# Redesigning a Minibinder Against a GNAT Family Acetyltransferase, One Round at a Time

The target is a GNAT family acetyltransferase from Enterococcaceae.

Target sequence: MYTLHTNDTLSLVYKDALDIRKQVFIIEQQVPSEREIDTDEKQAVHFVLYNEQQIPVATVRLLASNDNTMKVQRMAVIKDARRKGYGKILIREIESYVKETKYQKISLGAQVSACDFYRHLGYQEKGDFFWDAGIKHITMTKFIY

Starting binder sequence: MVERIKVSKEEFREVLEKAERLVRELAAKTGKDASLSVEKGENGLPRLKVRFGDIIIIYEVEQ

The predicted pose of the binder on its target:
């Protein structure tokens, strides 16, 4: 089991990230494709987790938000690979990545149902609840020292 | 260990694609993580930074 990441949108790693996002967001969750694939693709770092059969099973992207913070976006695990700790593996990998950069904080918009997952990983709620696509969210952050 | 390799502008895309295929194979065989990053070099031309474990290879465009 290993992770690959890249900022090159012409790469096979990026194609694997998009395939996972299409399965989870476009097909399963019915997100319109023009909303799922946006203008930030080339500015983000895309991570893909591969299993022992070399199958891409999970993805996430990081995007710089300001001089101090990177945003976690597009976290997705394919349906057959859920509840195997793969989301945790990816969050740990992006934390290691950010630790080697100038950025000091990770931020994400968590569905309220996912808050316990991120809290166990050391993230804290910040600010007010907000609604996105009819689902209640809260911003969660973690400082990376 | 860091190694620097000079490449032509015409070869850069091909070198990037070959490097990706290699690190995908090595990562699969070893279970080690890898990355490929396109950066702006000191001369303003692109460079490719490949990381695999403790090994870093930088391909710099030369012209």
């Amino acid at each position: 089991m290993y992770t690959l990441h890249t900022n090159d949108t012409l790469s096979l790693v990026y194609k694997d990230a998009l395939d996972i996002r299409k399965q989870v967001f476009i097909i399963e969750q019915q997100v319109p494709s023009e909303r799922e694939i946006d203008t930030d693709e080339k500015q983000a770092v895309h991570f893909v987790l591969y299993n022992e059969q070399q199958i891409p099973v999970a993805t996430v992207r990081l995007l710089a938000s300001n001089d101090n913070t990177m945003k976690v976006q597009r976290m997705a695990v394919i349906k057959d690979a859920r509840r195997k700790g793969y989301g945790k593996i990816l969050i740990r990998e992006i934390e290691s990545y950010v630790k080697e950069t100038k950025y000091q904080k990770i931020s994400l918009g968590a569905q309220v149902s996912a808050c316990d997952f991120y809290r166990h990983l050391g993230y804290q709620e910040k600010g007010d609840f907000f609604w996105d696509a009819g689902i209640k969210h809260i911003t969660m952050t973690k400082f990376i020292y | 260990m860091v190694e620097r390799i000079k490449v032509s502008k015409e070869e850069f895309r091909e070198v990037l694609e070959k490097a990706e295929r290699l690190v995908r194979e090595l990562a699969a065989k070893t279970g080690k993580d890898a990355s490929l990053s396109v950066e702006k070099g000191e001369n303003g031309l692109p460079r490719l930074k490949v990381r695999f474990g403790d090994i870093i290879i930088i391909y710099e465009v030369e012209q």

All the structures and binding effects described here were computed by a structure prediction model; none was measured in a laboratory.

## Round 1: Arg24→Met + Leu36→Ile

The first round changes two binder residues, Arg24 on helix 1 and Leu36 on strand 2, and predicted affinity falls sharply. In the starting design, Arg24 lies against the target's Leu4 and Leu12, forms a salt bridge with Asp16 and hydrogen-bonds to Tyr50. Met24 keeps the two leucine contacts and adds Val13, but loses both polar partners. Ile36 preserves the backbone hydrogen bonds that Leu36 makes with the target's His5 and Thr6. The likeliest reason for the drop is that Met has no charge to offer Asp16, though the paired change means position 24 cannot be given all the blame. The starting design remains the current lead.

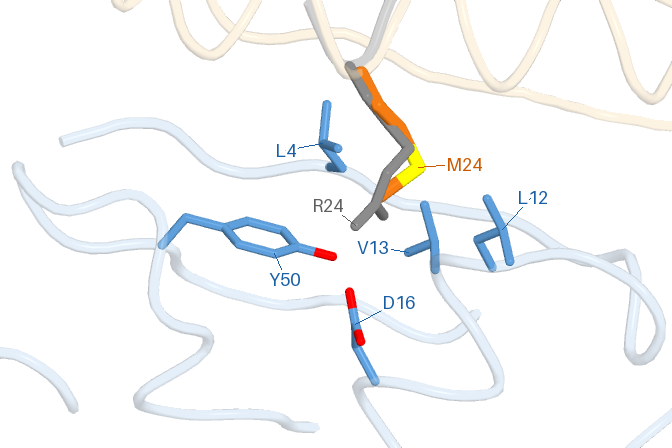
Arg24→Met in close-up, with the old side chain in gray, the new one in orange and the target's Leu4, Leu12, Val13, Asp16 and Tyr50 in blue. Dashes in these pictures mark polar contacts in a single prediction; a bond that most other predictions lack is treated as absent in the text.

## Round 2: Ala27→Leu + Arg51→Met

Ala27 on helix 1 and Arg51 on strand 3 of the binder mutate together, and predicted affinity drops by a large margin. In the current lead, Ala27 sits against the target's Tyr2, while Arg51 forms a salt bridge with Glu100. With both mutations in place, the model gives no reliable position for either new side chain. Leu is bulkier than Ala and Met cannot pair with Glu100, so either change could plausibly do harm; this round cannot separate them. The lead is unchanged.

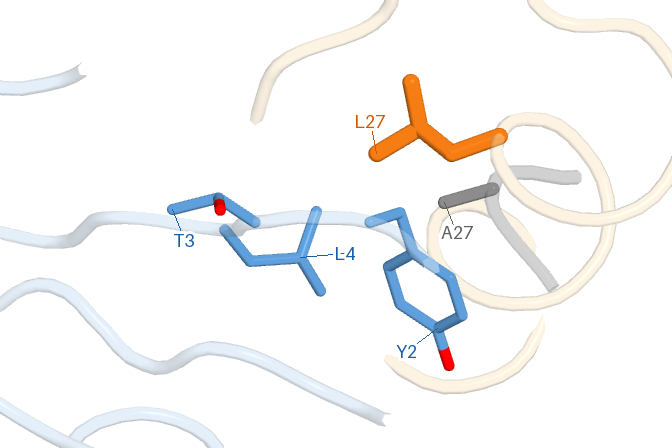
Ala27→Leu in close-up, with the target's Tyr2, Thr3 and Leu4.

## Round 3: Arg24→Ser + Ser35→Thr

This round returns to position 24, now with Ser, and adds Thr at position 35 on strand 2. Again predicted affinity falls steeply. Arg24 brings its contacts with the target's Leu4 and Leu12, its salt bridge with Asp16 and its hydrogen bond to Tyr50, while Ser35 rests on His5. Neither replacement is placed with confidence, so no new contacts can be read from the model. Ser is short and uncharged, which probably leaves Asp16 without its partner, but the Thr mutation may contribute as well. The starting design stays in the lead.

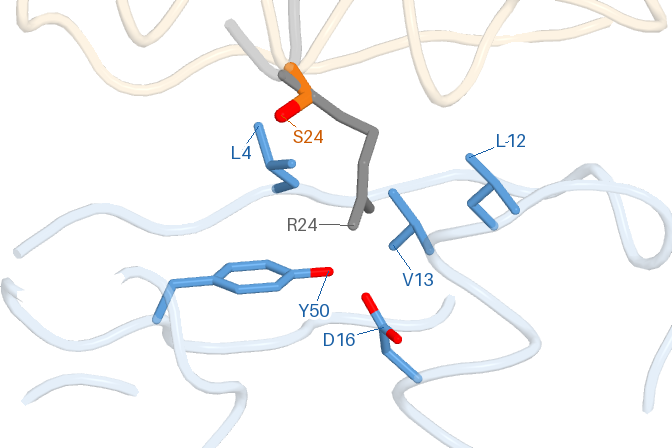
Arg24→Ser, laid onto the earlier design's pose, near the target's Leu4, Leu12, Val13, Asp16 and Tyr50.

## Round 4: Arg24→Lys

Here position 24 changes alone, and to another positively charged residue. Predicted affinity still falls sharply. Arg24's contacts are the same as before: Leu4, Leu12, Asp16 and Tyr50 on the target. For Lys24 the predicted arrangement is too uncertain to say which of them survive. Since Lys shares the positive charge, charge alone does not seem to be enough here; Arg's larger, flatter head group, which can form more hydrogen bonds, may be what this spot needs. Arg24 is kept.

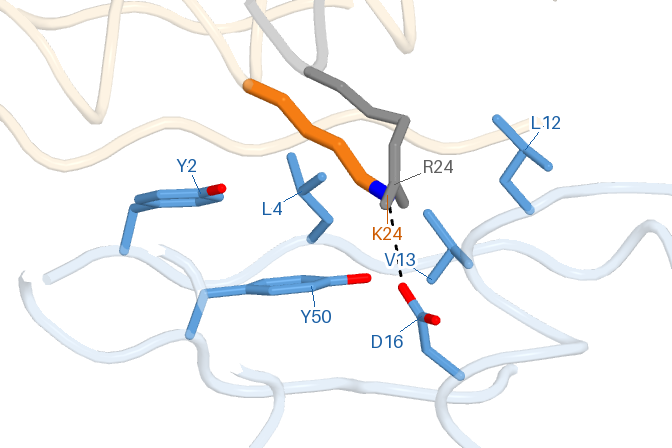
Arg24→Lys in close-up, with the target's Tyr2, Leu4, Leu12, Val13, Asp16 and Tyr50.

## Round 5: Ala27→Lys

Ala27, the small helix 1 residue beside the target's Tyr2, becomes Lys, with no second mutation. The result is a large fall in predicted affinity. The model does not settle on a position for Lys27, so the fate of the Tyr2 contact is unknown. A long, charged chain in place of a tiny nonpolar one is probably a poor fit against Tyr2. The current lead keeps Ala27.

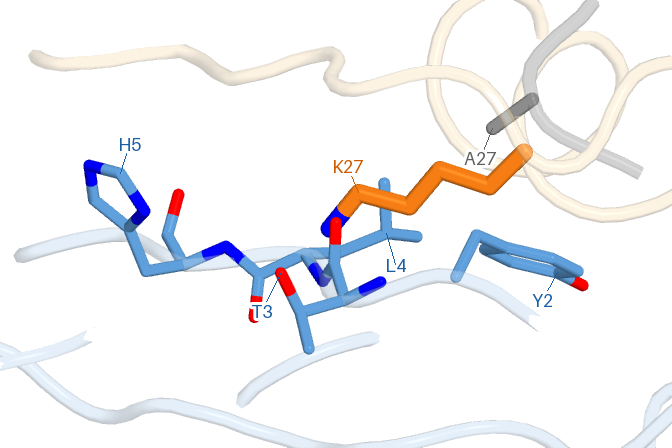
Ala27→Lys, laid onto the earlier design's pose, near the target's Tyr2, Thr3, Leu4 and His5.

## Round 6: Glu20→Asp

Glu20 on helix 1 is shortened to Asp, which keeps the negative charge. Predicted affinity falls, though less severely than in the rounds so far. The Glu20 side chain hydrogen-bonds to the target's backbone at Leu12 and Val13 and lies against Ser11 and Leu12. Asp20 keeps the bond to the Leu12 backbone and gains one to Ser11, but loses the bond at Val13 and the packing on Leu12. The shorter side chain probably cannot cover the same ground. Glu20 stays in the lead.

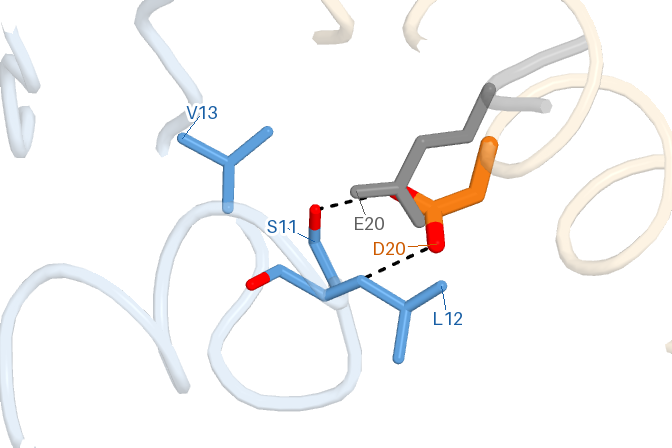
Glu20→Asp in close-up, with the target's Ser11, Leu12 and Val13.

## Round 7: Lys32→Tyr

Lys32, in the loop between helix 1 and strand 2 of the binder, mutates to Tyr, and predicted affinity falls by a large amount. At the interface almost nothing changes: Lys32 only grazes the target's Tyr2, and so does Tyr32. The contacts therefore do not explain the size of the drop. The lead retains Lys32.

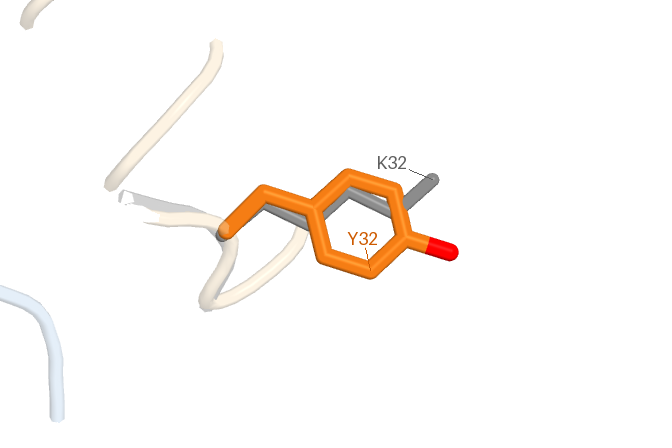
Lys32→Tyr in close-up, with no target residue near enough to be drawn.

## Round 8: Val38→Gln

On strand 2, Val38 gives way to Gln, and predicted affinity goes down steeply. Val38's backbone hydrogen-bonds to the target's Asn7. Gln has a backbone too, so that bond is not ruled out in principle, but the model shows no dependable placement for the new residue. Replacing a compact nonpolar side chain with a longer polar one may be unfavorable here, although the contacts do not demonstrate it. Val38 remains.

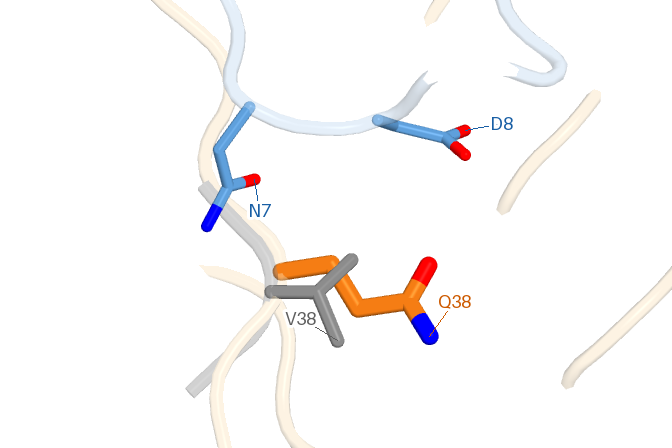
Val38→Gln, laid onto the earlier design's pose, near the target's Asn7 and Asp8.

## Round 9: Leu22→Glu

Leu22 is on helix 1, and this round replaces it with Glu. Predicted affinity rises. Neither the old side chain nor the new one holds a lasting contact with the target, so the interface offers no explanation for the gain. The mutation is carried forward all the same, and the current lead is now the starting design with Glu22.

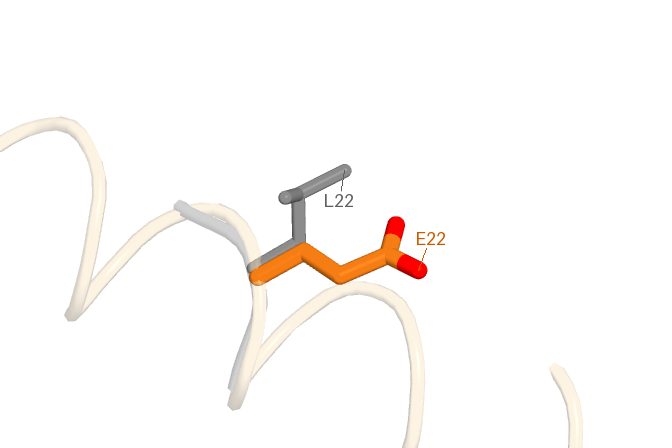
Leu22→Glu in close-up, with no target residue near enough to be drawn.

## Round 10: Ser35→Arg + Leu36→Glu

Two neighbors on strand 2 become charged, and predicted affinity falls far below that of the new lead. Before the change, Ser35 touches the target's His5, and Leu36 makes backbone hydrogen bonds with His5 and Thr6. Afterward neither residue has a trustworthy position. Large charged side chains may suit this stretch poorly, but the round does not show which of the two matters more. The lead with Glu22 stands.

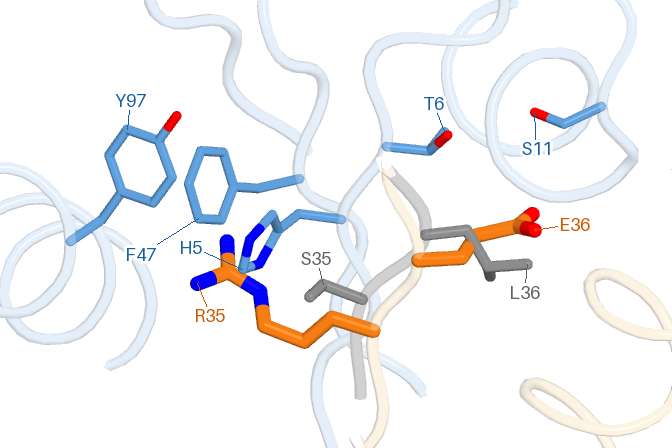
Ser35→Arg and Leu36→Glu, laid onto the earlier design's pose, near the target's His5, Thr6, Ser11, Phe47 and Tyr97.

## Round 11: Glu20→Trp

Position 20 is tested again, this time with Trp, and the fall in predicted affinity is large. Glu20 is the helix 1 residue whose side chain bonds to the target's backbone at Leu12 and Val13 while resting on Ser11 and Leu12. The model finds no firm place for Trp20. A bulky aromatic ring cannot replace Glu's paired oxygens as a hydrogen-bonding group, which probably costs the design dearly. Glu20 is kept once more.

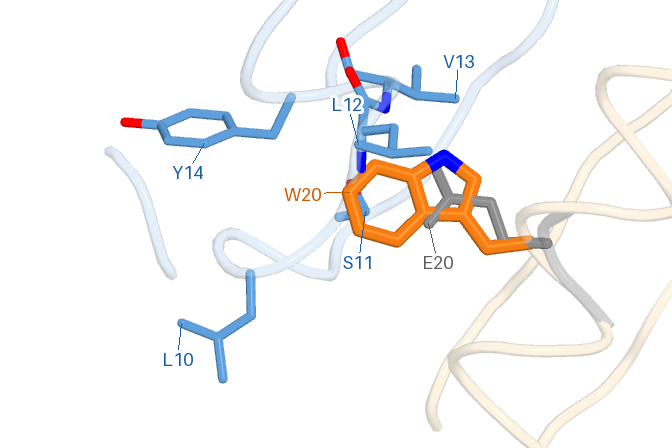
Glu20→Trp, laid onto the earlier design's pose, near the target's Leu10, Ser11, Leu12, Val13 and Tyr14.

## Round 12: Leu16→Lys + Asp33→Ser

One mutation falls on helix 1 and the other in the loop before strand 2; together they raise predicted affinity. Leu16 merely rests against the target's Asp8, whereas Lys16 forms a salt bridge with it. Asp33 bonds to the backbone of Thr3 and packs on that residue, but its negative charge lies close to the target's Glu93. Ser33 keeps the Thr3 contacts without the like charge. Val38 also comes to rest on Asp8. Better charge matching is a reasonable explanation, but the two mutations arrive together and their shares are unknown. Both are carried forward, so the current lead now has Lys16, Glu22 and Ser33.

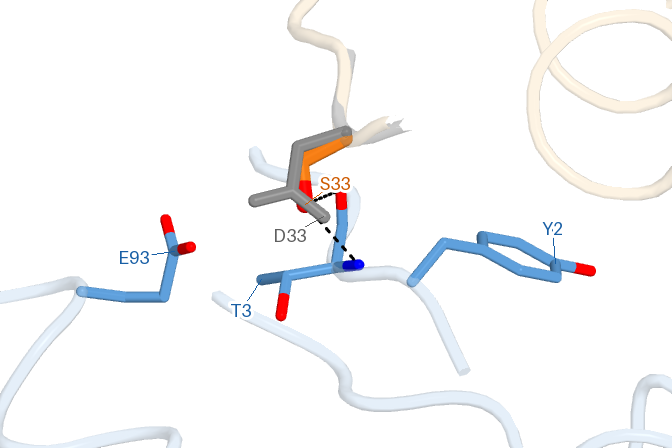
Asp33→Ser in close-up, with the target's Tyr2, Thr3 and Glu93.

## Round 13: Ser33→Leu

The newly placed Ser33 is replaced by Leu, and predicted affinity falls sharply. Leu33 still packs on the target's Thr3 and reaches His5 as well, but the hydrogen bond to the Thr3 backbone is gone. Nearby, Arg24 trades its contact with Leu12 for one with Tyr50. Leu's side chain cannot hydrogen-bond, and that loss probably outweighs the extra nonpolar contact. Ser33 stays.

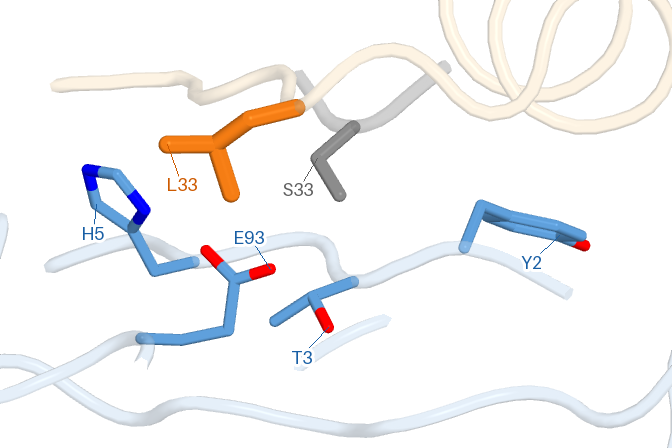
Ser33→Leu in close-up, with the target's Tyr2, Thr3, His5 and Glu93.

## Round 14: Lys16→Trp + Ala34→Leu

Lys16 on helix 1 and Ala34 on strand 2 mutate together, with a large loss of predicted affinity. Lys16 holds the salt bridge with the target's Asp8, and Ala34 makes backbone hydrogen bonds with Thr3 and His5. Neither Trp16 nor Leu34 is confidently placed. Trp has no positive charge for Asp8, which may account for part of the drop, but the added bulk at position 34 could matter just as much. The lead does not change.

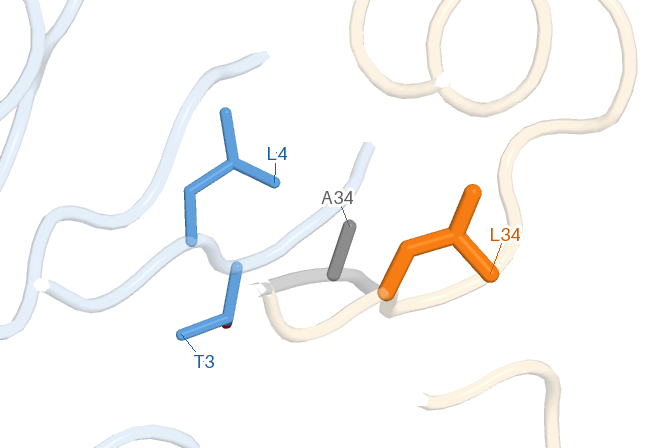
Ala34→Leu in close-up, with the target's Thr3 and Leu4.

## Round 15: Ser37→Leu

Ser37 on strand 2 becomes Leu, and predicted affinity rises. Ser37 has only a glancing contact with the target's Asn7. Leu37 packs against Thr6, Asn7 and Val45, and the neighboring Ser35 gains a hydrogen bond to His5. The larger nonpolar side chain probably fills space that Ser leaves open. Leu37 joins Lys16, Glu22 and Ser33 in the current lead.

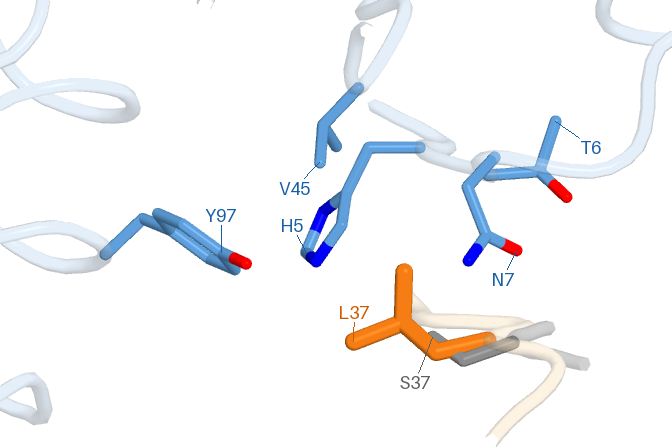
Ser37→Leu in close-up, with the target's His5, Thr6, Asn7, Val45 and Tyr97.

## Round 16: Leu37→Pro

The same position now takes Pro, and predicted affinity falls. Leu37's contacts with the target's Thr6 and Asn7 shrink to a light touch, and the one with Val45 disappears. Small shifts follow elsewhere: Leu36 comes to rest on Leu4, and Arg24 swaps Leu12 for Tyr50. Pro is more compact than Leu and probably fills the space less well. Leu37 remains.

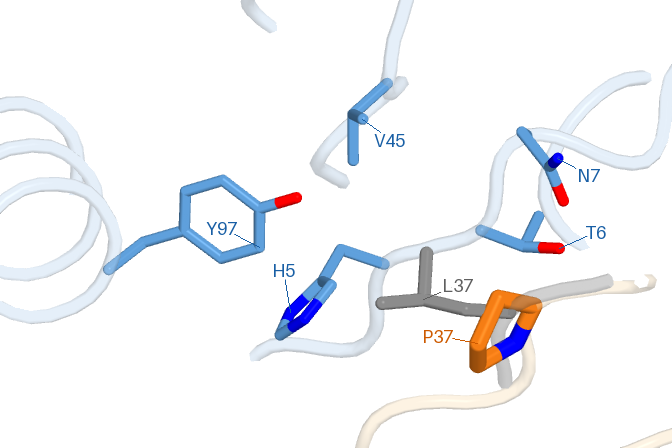
Leu37→Pro in close-up, with the target's His5, Thr6, Asn7, Val45 and Tyr97.

## Round 17: Glu20→Met + Ala34→Ser

Met at position 20 is paired with Ser at position 34, and predicted affinity drops steeply. Met20 packs on the target's Thr6, Ser11 and Val13, but cannot reproduce Glu20's hydrogen bonds to the backbone of Leu12 and Val13. Ser34 retains Ala34's backbone bonds with Thr3 and His5. Ser35 also loses its hydrogen bond to His5, and Val38 its contact with Asp8. The missing Glu20 bonds are a likely cause, though Ser34 is not cleared. Glu20 and Ala34 stay.

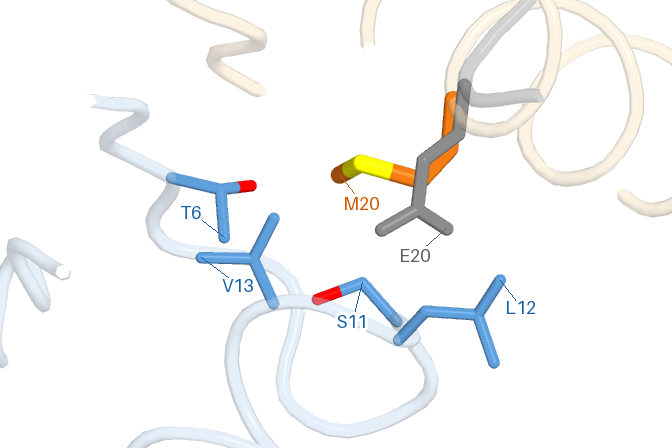
Glu20→Met in close-up, with the target's Thr6, Ser11, Leu12 and Val13.

## Round 18: Ser33→Arg

Ser33 changes to Arg, and predicted affinity holds about level. The contacts, however, are quite different. Ser33 bonds to the backbone of the target's Thr3 and packs on that residue; Arg33 gives this up for a salt bridge with Glu93. Arg24 also loses its contact with Leu12. The new charge pairing may roughly offset what is lost. With no predicted gain, the mutation is not carried forward, and the lead keeps Ser33.

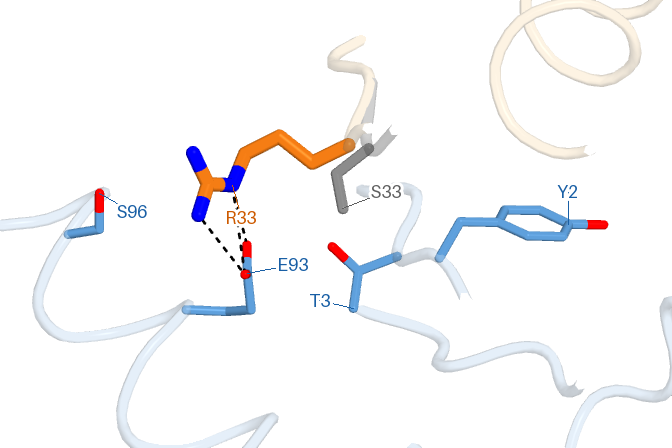
Ser33→Arg in close-up, with the target's Tyr2, Thr3, Glu93 and Ser96.

## Round 19: Ala34→Tyr

Ala34 on strand 2 becomes Tyr, by itself this time, and predicted affinity falls. Tyr34 keeps the backbone hydrogen bonds with the target's Thr3 and His5 and packs on Leu4, but Arg24 loses its own contact with Leu4. The large ring may be crowding Arg24 at a shared patch. Ala34 is retained.

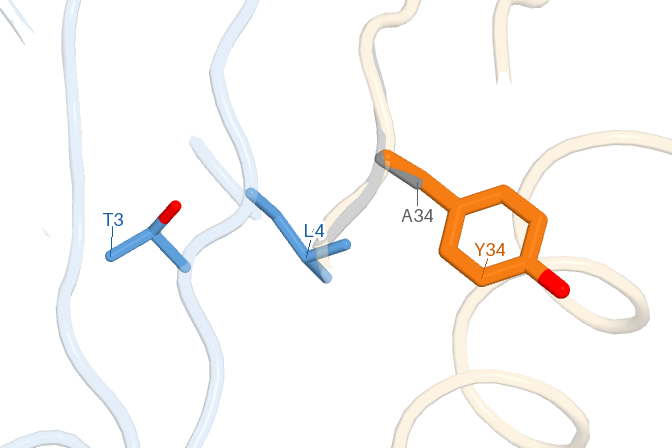
Ala34→Tyr in close-up, with the target's Thr3 and Leu4.

## The final design

The best design overall is the lead from round 15, which carries Leu16→Lys, Leu22→Glu, Asp33→Ser and Ser37→Leu. Its predicted affinity is far higher than that of the starting design.

Final binder sequence: MVERIKVSKEEFREVKEKAEREVRELAAKTGKSASLLVEKGENGLPRLKVRFGDIIIIYEVEQ

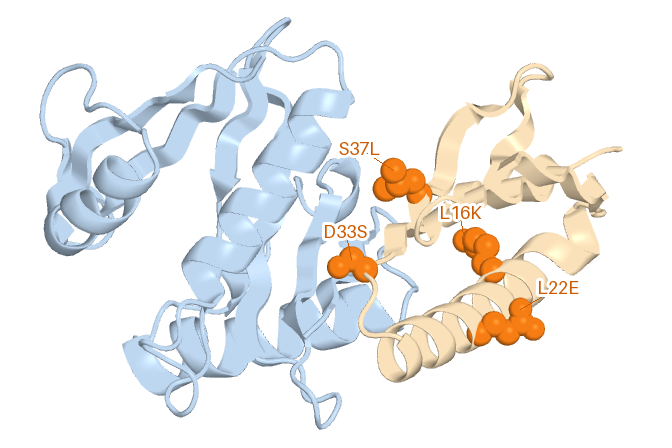
The whole final complex, with the target in pale blue, the binder in pale orange and the side chains that differ from the start shown as orange spheres.

## What this target wants from a binder

The predictions favor a binder that meets the target with one face of helix 1 and the edge of strand 2. On the helix, Arg24 and Glu20 look hardest to replace. Position 24 favors Arg specifically, since even Lys alone brings a large predicted loss beside Asp16 and Tyr50. Position 20 favors Glu, long enough to bond to the target's backbone at both Leu12 and Val13; Asp falls short, and Trp does much worse. Position 27 favors a small residue next to Tyr2, as the Lys mutation shows.

Charge deserves attention at the edges. A positive residue at position 16 is a sensible match for Asp8, although its benefit is never separated from that of Ser33. At position 33, Ser and Arg are predicted to be about equal, by different contacts, while Leu is much worse. An acidic residue there sits uneasily near Glu93, but its cost is not isolated either.

On strand 2, the backbone hydrogen bonds with Thr3, His5, Thr6 and Asn7 recur in every lead. The predictions favor keeping position 34 small, Val at position 38, and a nonpolar side chain such as Leu at position 37, where it can fill the space by Thr6, Asn7 and Val45. Positions 35 and 36 change only in company, so the case against charge there is suggestive rather than settled.

Two lessons reach beyond direct contacts. Glu22 helps and Tyr32 hurts in the predictions, yet neither effect can be read from the interface. What is best avoided, on this evidence, is bulk or charge beside Tyr2, the loss of the polar groups at positions 20 and 24, and the assumption that extra nonpolar contact will make up for a lost hydrogen bond.